User: How does a small helical binder cover an exposed hydrophobic patch while also satisfying the charges around it and the backbone of a neighboring strand? The target is a response regulator receiver from Pseudomonadota.

Target sequence: MDLVSTSNTGASILIVDSDIIVRNALGDYLRHCGYRVVEAASSDEALLALGETSLSVDVVLCDTAVAGSLTGFELAMWVRRNRPELEVRLAASVEGATKVAANLCDSGPHLARPYEPQGVVDYIVQRRATQQRNSSQSSSHD

Starting minibinder, 64 residues: MEEAKERIRRIYDEALAYSLDAAYLALMRMYLAINAGGYTPEEAIELFDLIAEKFDEVMRRRAQ

Predicted starting complex, target first:
Amino acid sequence: MDLVSTSNTGASILIVDSDIIVRNALGDYLRHCGYRVVEAASSDEALLALGETSLSVDVVLCDTAVAGSLTGFELAMWVRRNRPELEVRLAASVEGATKVAANLCDSGPHLARPYEPQGVVDYIVQRRATQQRNSSQSSSHD
Amino acid sequence: MEEAKERIRRIYDEALAYSLDAAYLALMRMYLAINAGGYTPEEAIELFDLIAEKFDEVMRRRAQ
């Protein structure tokens, strides 16, 4: 067994997205291509993560509509000002976020996409539909 | 490159003439457009930095 890390740089991505389905699916995708993934459900959680000295973050992938005291755009601007060494990507859609994730995999530790990016989009859409149907059906069962 | 910067300034100034909210939204839309491609990494950084400068101005004015 090699003692050398399979991670090229110890690269870490902070995903900032309030939608747990989107966050989990993108996190899994990025972990499968070798990234360490830190998840934040709000801009406030993201700021805490970025302030943690024990967490190393290289890339921030942020949803424009994330909850918290800052919007996603405001968080991106804060990162540009306070952590200009970090790459900050802003996404306004599931498709956009998935495209960014796939591109990050192309240059990531494995230099490859783990599976088709469209599968991530389709999974998110399917999971959202199931979640919505379950919420609507919680008071009436068939 | 200077044409892209002048376009950002023009769009920002026009939006600001409407309101701080319009300026804010214009900056965000421009960030997303640059994020979508067409620029080298070095070019994108310059444009993002210009957007951040104007964003600081918007936030300073909102704090008044």

Model: It has to match both shape and chemistry, which substitutions in the binder can probe. All structures and outcomes here come from a prediction model rather than measurement, so real binding may differ.

User: What does tyrosine in place of Glu53 do? That glutamate, on binder helix 3, has no lasting contact with the target.

Model: The mutant ranks far worse than the start, which remains the current lead. The model cannot place it reliably, and the contacts do not explain why.

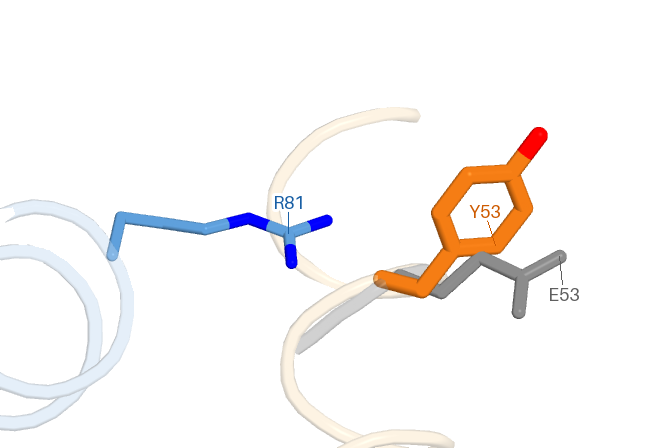
Tyrosine in place of Glu53, overlaid on the earlier pose near target Arg81, with the old side chain gray, the new one orange and target residues blue. Throughout, dashed lines are the polar contacts of just the one model drawn; a bond that most other predictions lack is treated as absent in the text.

User: And aspartate in place of Ile45, a helix 3 residue that only grazes the target's Arg80?

Model: Predicted affinity is higher, and this becomes the current lead. Asp45 forms a salt bridge with that arginine, and the binder's Phe48 now rests against it too. A carboxylate probably suits this positive edge better than a hydrocarbon does.

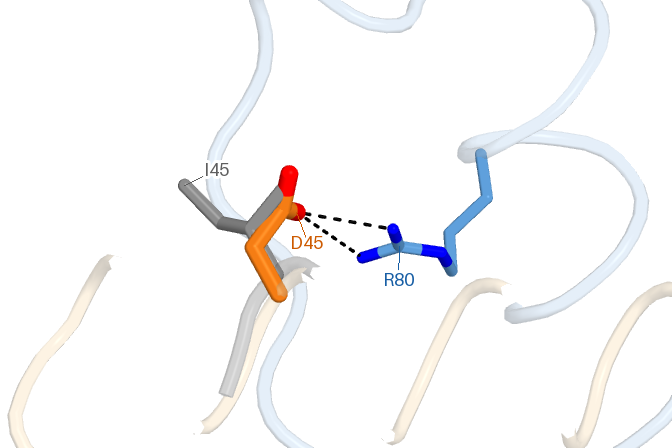
Aspartate in place of Ile45, beside target Arg80.

User: Met59, on the same helix, brushes the target's Glu74. What about histidine in its place?

Model: It ranks worse. His59 finds no steady partner, and the binder's Tyr24 loses its hydrogen bond to Glu74, so the cost may be indirect.

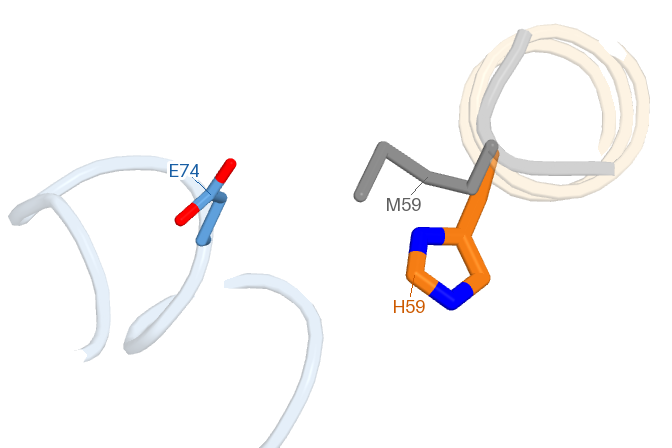
Histidine in place of Met59, near target Glu74.

User: How does isoleucine in place of Ala52 fare? This helix 3 alanine lightly touches the target's Met77.

Model: It ranks far worse, with no dependable binding arrangement. A branched side chain may need more room than this spot offers.

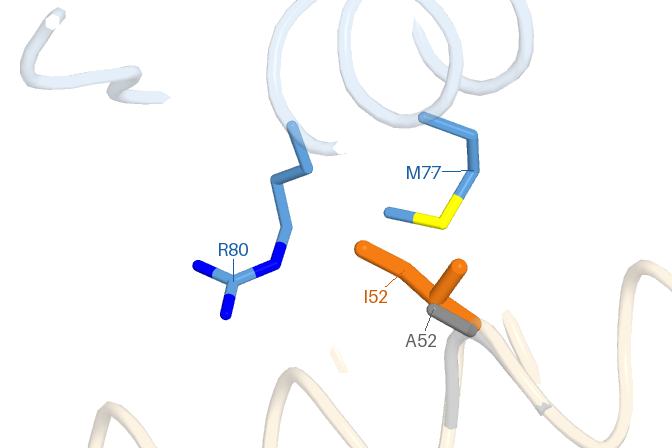
Isoleucine in place of Ala52, overlaid on the earlier pose near target Met77 and Arg80.

User: On binder helix 2, Leu27 lies against the target's Phe73. What happens with glutamine in its place?

Model: Predicted affinity is far lower. The binder sits differently, with Gln27 touching and hydrogen bonding to the target's Arg80. The original fit likely relies on a nonpolar partner for the phenyl ring.

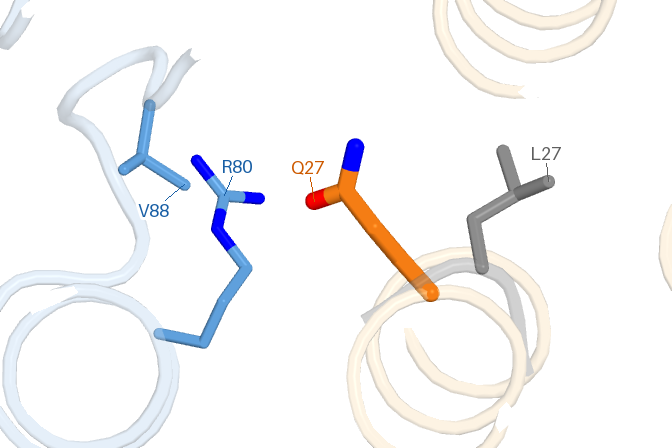
Glutamine in place of Leu27, with the old binder overlaid on the new pose near target Arg80 and Val88.

User: What about glutamate in place of Phe55, whose ring reaches from helix 3 to the target's Phe73, Glu74 and Met77?

Model: This mutant ranks far worse. Glu55 still meets Phe73 and Met77 and pairs with the target's Arg81, while binder Asn35 gains contact with target Arg89. However, the binder's Tyr24 loses its hydrogen bonds to target Thr71 and Glu74. A salt bridge apparently cannot repay the loss of aromatic packing.

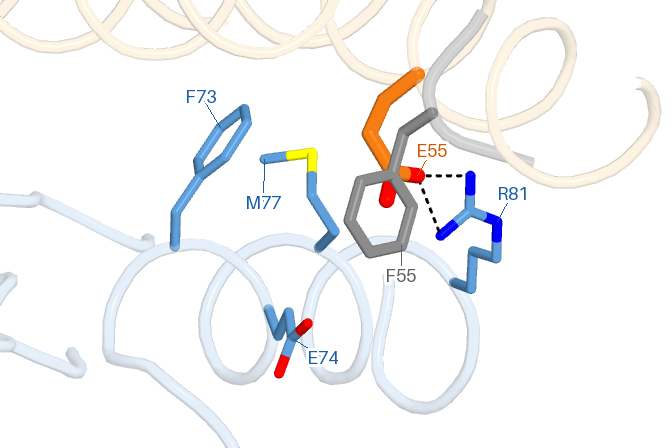
Glutamate in place of Phe55, among target Phe73, Glu74, Met77 and Arg81.

User: Suppose helix 2 has valine in place of both Tyr24 and Met28. The tyrosine hydrogen bonds to the target's Thr71 and Glu74 and lies against Phe73 and Glu74; the methionine contacts target Thr64 and Phe73.

Model: The pair ranks far worse, and no reliable complex emerges. Valine is short, lacks a hydroxyl and favors helices less, but neither substitution can be singled out.

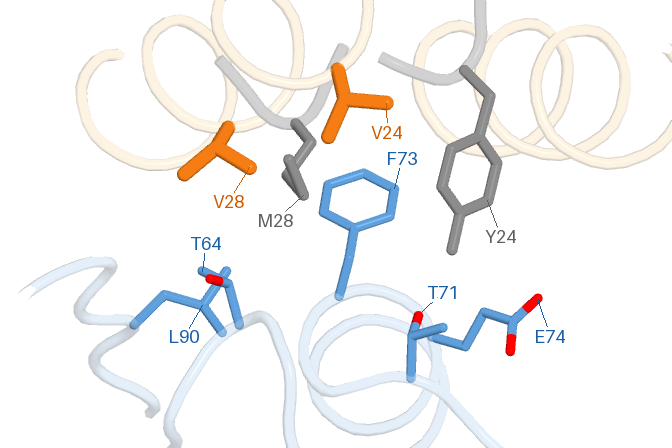
Valine in place of both Tyr24 and Met28, with target Thr64, Thr71, Phe73, Glu74 and Leu90.

User: And isoleucine in place of that same Tyr24, with lysine in place of Asp56, the helix 3 salt bridge partner of target Arg81?

Model: Predicted affinity is much lower, and the binder's placement is uncertain. Losing the tyrosine's hydrogen bonds could be responsible, as could putting a positive charge beside an arginine.

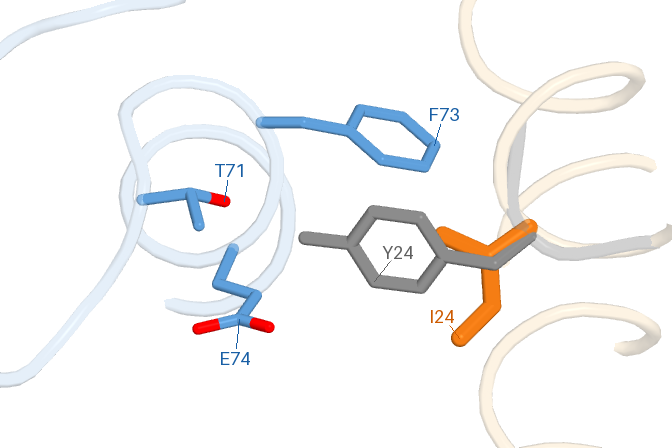
Isoleucine in place of Tyr24, overlaid on the earlier pose near target Thr71, Phe73 and Glu74.

User: What does aspartate in place of Phe55 do, where the ring covers the target's Phe73, Glu74 and Met77?

Model: It ranks far worse. Asp55 scarcely reaches Phe73 and the binder shifts: its Met28 and Leu32 leave target Thr64, and Leu32 also leaves target Leu90. As with glutamate, a charge seems poorly suited to this hydrophobic spot.

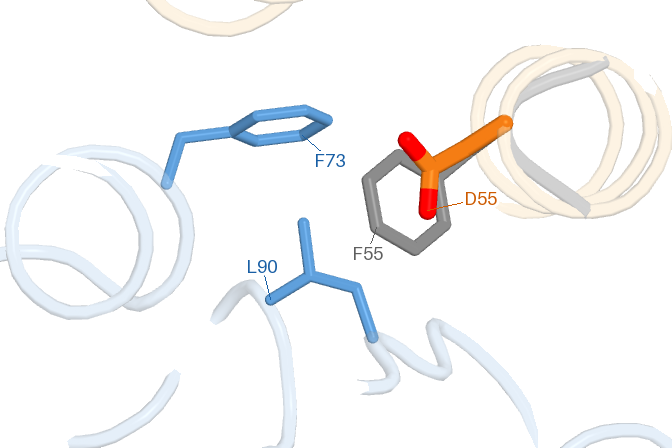
Aspartate in place of Phe55, with the old binder overlaid on the new pose near target Phe73 and Leu90.

User: How about tryptophan in place of Met28, which touches the target's Thr64 and Phe73?

Model: The ranking is far worse, and the model settles on no trustworthy pose. The rigid indole is probably too bulky for a space that a flexible chain fits.

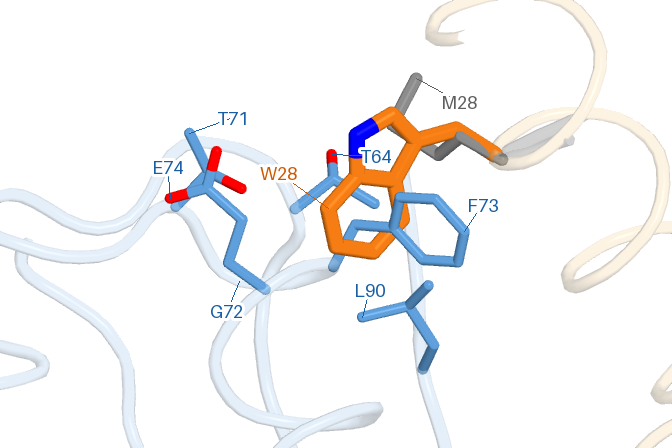
Tryptophan in place of Met28, overlaid on the earlier pose near target residues including Thr64, Phe73 and Leu90.

User: Take valine in place of Tyr24, the partner of target Thr71, Phe73 and Glu74, plus glutamine in place of Tyr31. That second helix 2 tyrosine rests on target Phe73, Met77 and Leu90.

Model: Predicted affinity is far lower, without a convincing docked structure. Removing both rings likely uncovers much of the hydrophobic patch, though their separate costs are unknown.

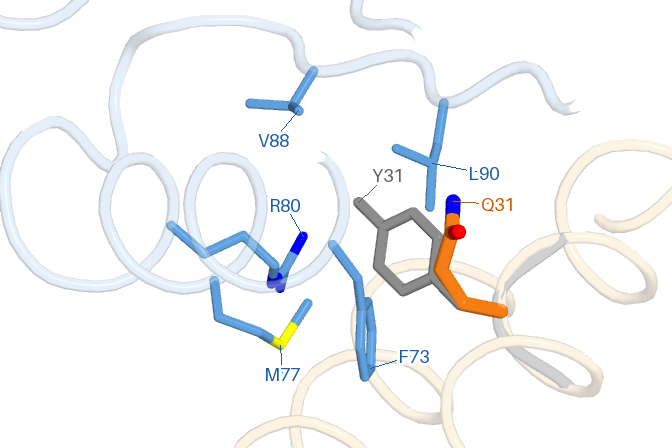
Glutamine in place of Tyr31, overlaid on the earlier pose near target Phe73, Met77, Arg80, Val88 and Leu90.

User: What about glutamate in place of Met28 with aspartate in place of Asn35? The methionine meets target Thr64 and Phe73, and the asparagine, also on helix 2, hydrogen bonds to the strand backbone at target Leu90.

Model: This mutant ranks better, so both substitutions join Asp45 in the current lead. Glu28 keeps contact with Phe73, Asp35 lies against target Arg89 in a salt bridge, and binder Tyr31 gains contact with target Arg80. Added negative charge may suit this arginine-rich surface, but the credit cannot be divided.

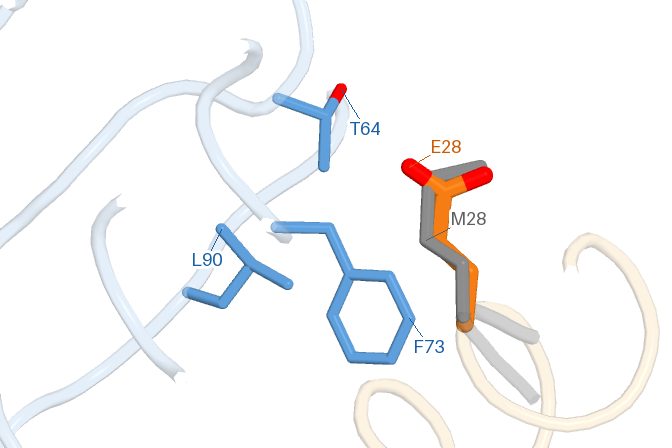
Glutamate in place of Met28, with target Thr64, Phe73 and Leu90.

User: Then what happens with glycine in place of Asp35, given its pairing with the target's Arg89?

Model: The ranking is about the same, and the current lead keeps aspartate. Gly35 hardly touches Arg89, which suggests that the salt bridge adds little overall.

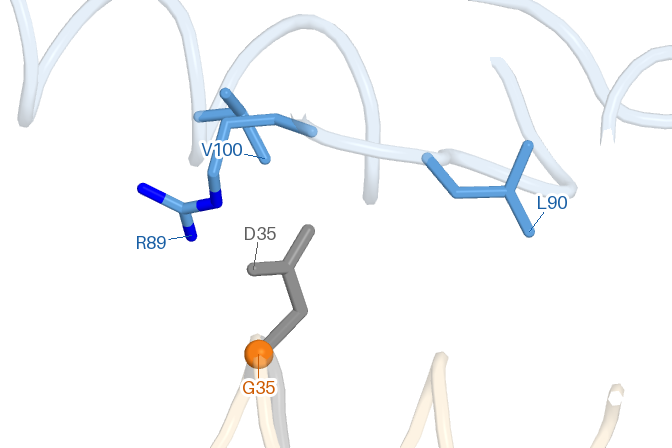
Glycine in place of Asp35, near target Arg89, Leu90 and Val100.

User: And proline in place of Tyr24 with glutamine in place of Glu28? Both old residues touch target Phe73, and the tyrosine still bonds to target Thr71 and Glu74.

Model: Together they rank worse. Pro24 only skims Phe73, while Gln28 contacts it and target Thr64. The missing ring and hydrogen bonds are a plausible cause, though the proline's effect is not isolated.

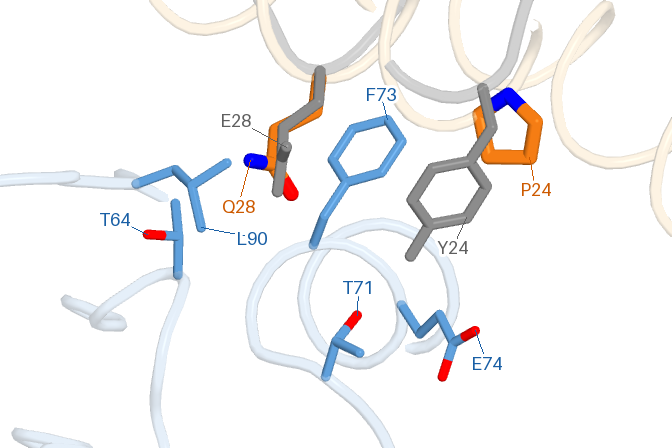
Proline in place of Tyr24 and glutamine in place of Glu28, with target Thr64, Thr71, Phe73, Glu74 and Leu90.

User: What of histidine in place of that hydrogen-bonding Tyr24, along with glutamate in place of Asp56, which pairs with target Arg81?

Model: Predicted affinity is far lower. His24 lies against target Phe73 and Glu74 but makes neither of the tyrosine's hydrogen bonds, while Glu56 keeps the salt bridge and adds packing against Arg81. A ring alone may be insufficient at position 24, although the longer acid could also contribute.

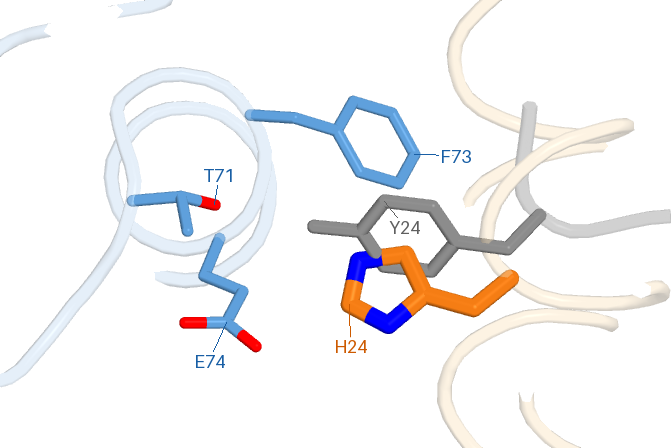
Histidine in place of Tyr24, beside target Thr71, Phe73 and Glu74.

User: Consider phenylalanine in place of Glu28, which contacts target Phe73, and tyrosine in place of Ala52, which just reaches target Met77 and Arg80.

Model: That mutant ranks far worse and cannot be positioned with confidence. Crowding is a reasonable guess, since a bulkier residue at either position alone also fares badly.

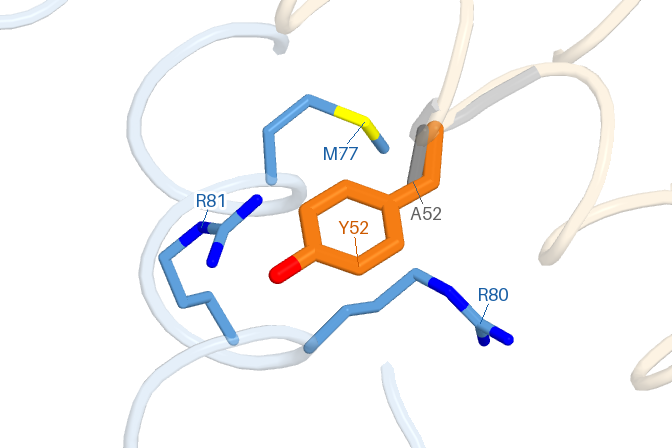
Tyrosine in place of Ala52, overlaid on the earlier pose near target Met77, Arg80 and Arg81.

User: Leu32 on helix 2 nestles among the target's Thr64, Leu90, Ala91 and Ala92. How does phenylalanine do in its place?

Model: It ranks worse. Phe32 retains only Leu90 and Ala92. Elsewhere, binder Ala52 and Asp56 settle against target Arg81, and binder Tyr31 leaves target Arg80. A flat ring seems to follow this surface less closely than leucine.

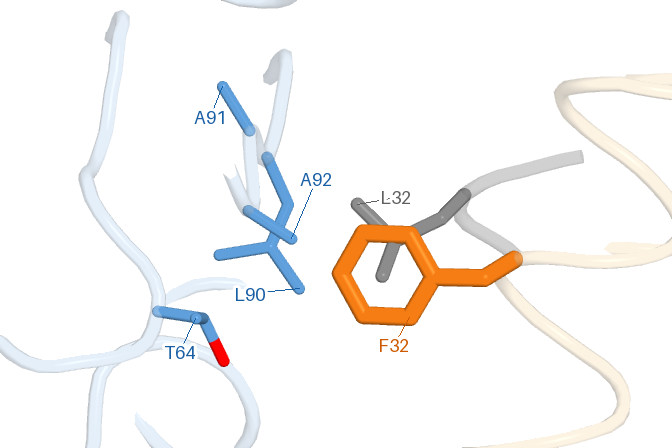
Phenylalanine in place of Leu32, among target Thr64, Leu90, Ala91 and Ala92.

User: What about tyrosine in place of Leu27 with leucine in place of Phe55? Both old residues touch target Phe73, and Phe55 also meets target Glu74 and Met77.

Model: Predicted affinity is much lower, with no well-defined complex. Shape probably matters here as well as hydrophobicity, though either substitution could be responsible.

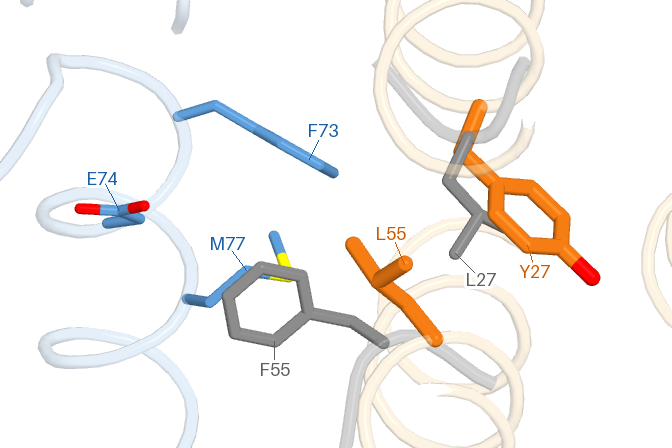
Tyrosine in place of Leu27 and leucine in place of Phe55, overlaid on the earlier pose near target Phe73, Glu74 and Met77.

User: And glutamine in place of Asp35, the salt bridge partner of target Arg89?

Model: It ranks better and becomes the current lead. Gln35 lies along target Arg89 and Leu90 and hydrogen bonds to the Leu90 backbone, although binder Leu32 loses contact with target Thr64. The longer amide likely helps by combining the bond that asparagine makes with packing along the strand.

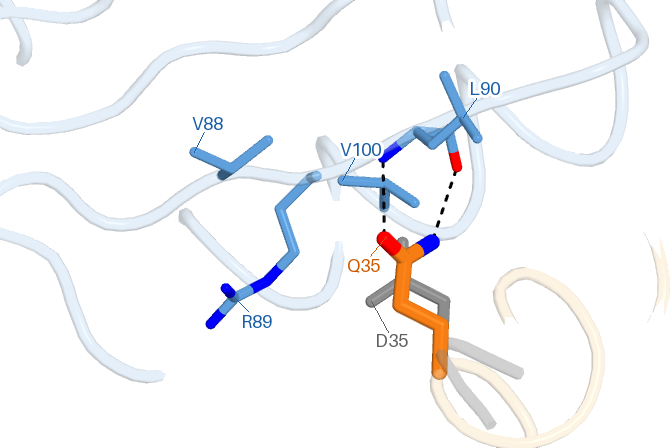
Glutamine in place of Asp35, with target Val88, Arg89, Leu90 and Val100.

User: Which design ranks best overall?

Model: This current lead, with glutamate in place of Met28, glutamine in place of Asn35 and aspartate in place of Ile45. It ranks far better than the start, and its interface is confidently predicted.

Final sequence: MEEAKERIRRIYDEALAYSLDAAYLALERMYLAIQAGGYTPEEADELFDLIAEKFDEVMRRRAQ

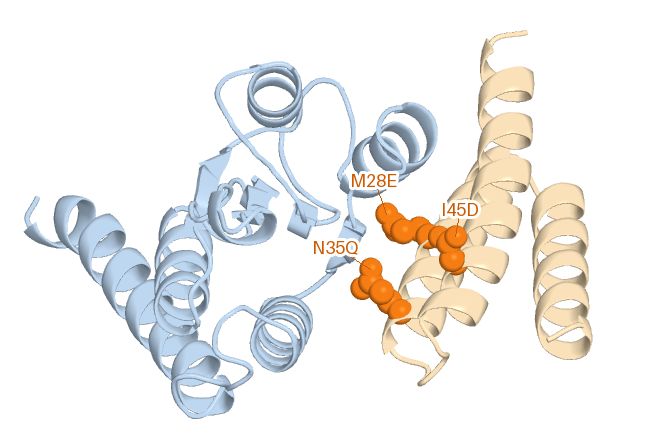
The whole final complex, with the target pale blue, the binder pale orange and side chains that differ from the start as orange spheres.

User: So what does this target want from a binder?

Model: The predictions favor closely fitted hydrophobic cover for the target's Phe73, Met77 and Leu90, supplied by the binder's Leu27, Tyr31, Leu32 and Phe55. Beside that core, they favor tyrosine at binder position 24, hydrogen bonding to target Thr71 and Glu74, and glutamine at 35, reaching the backbone of target Leu90. Acids suit the rim, where binder Asp45 and Asp49 pair with target Arg80, and binder Asp56 with target Arg81.

They also favor a flexible chain such as glutamate at binder position 28 and a small residue at 52. The changes to avoid are bulk at those two positions, phenylalanine at 32, glutamine at 27 and an acid at 55. Even the binder's Glu53 and Met59, which make little contact, rank above the replacements tried for them.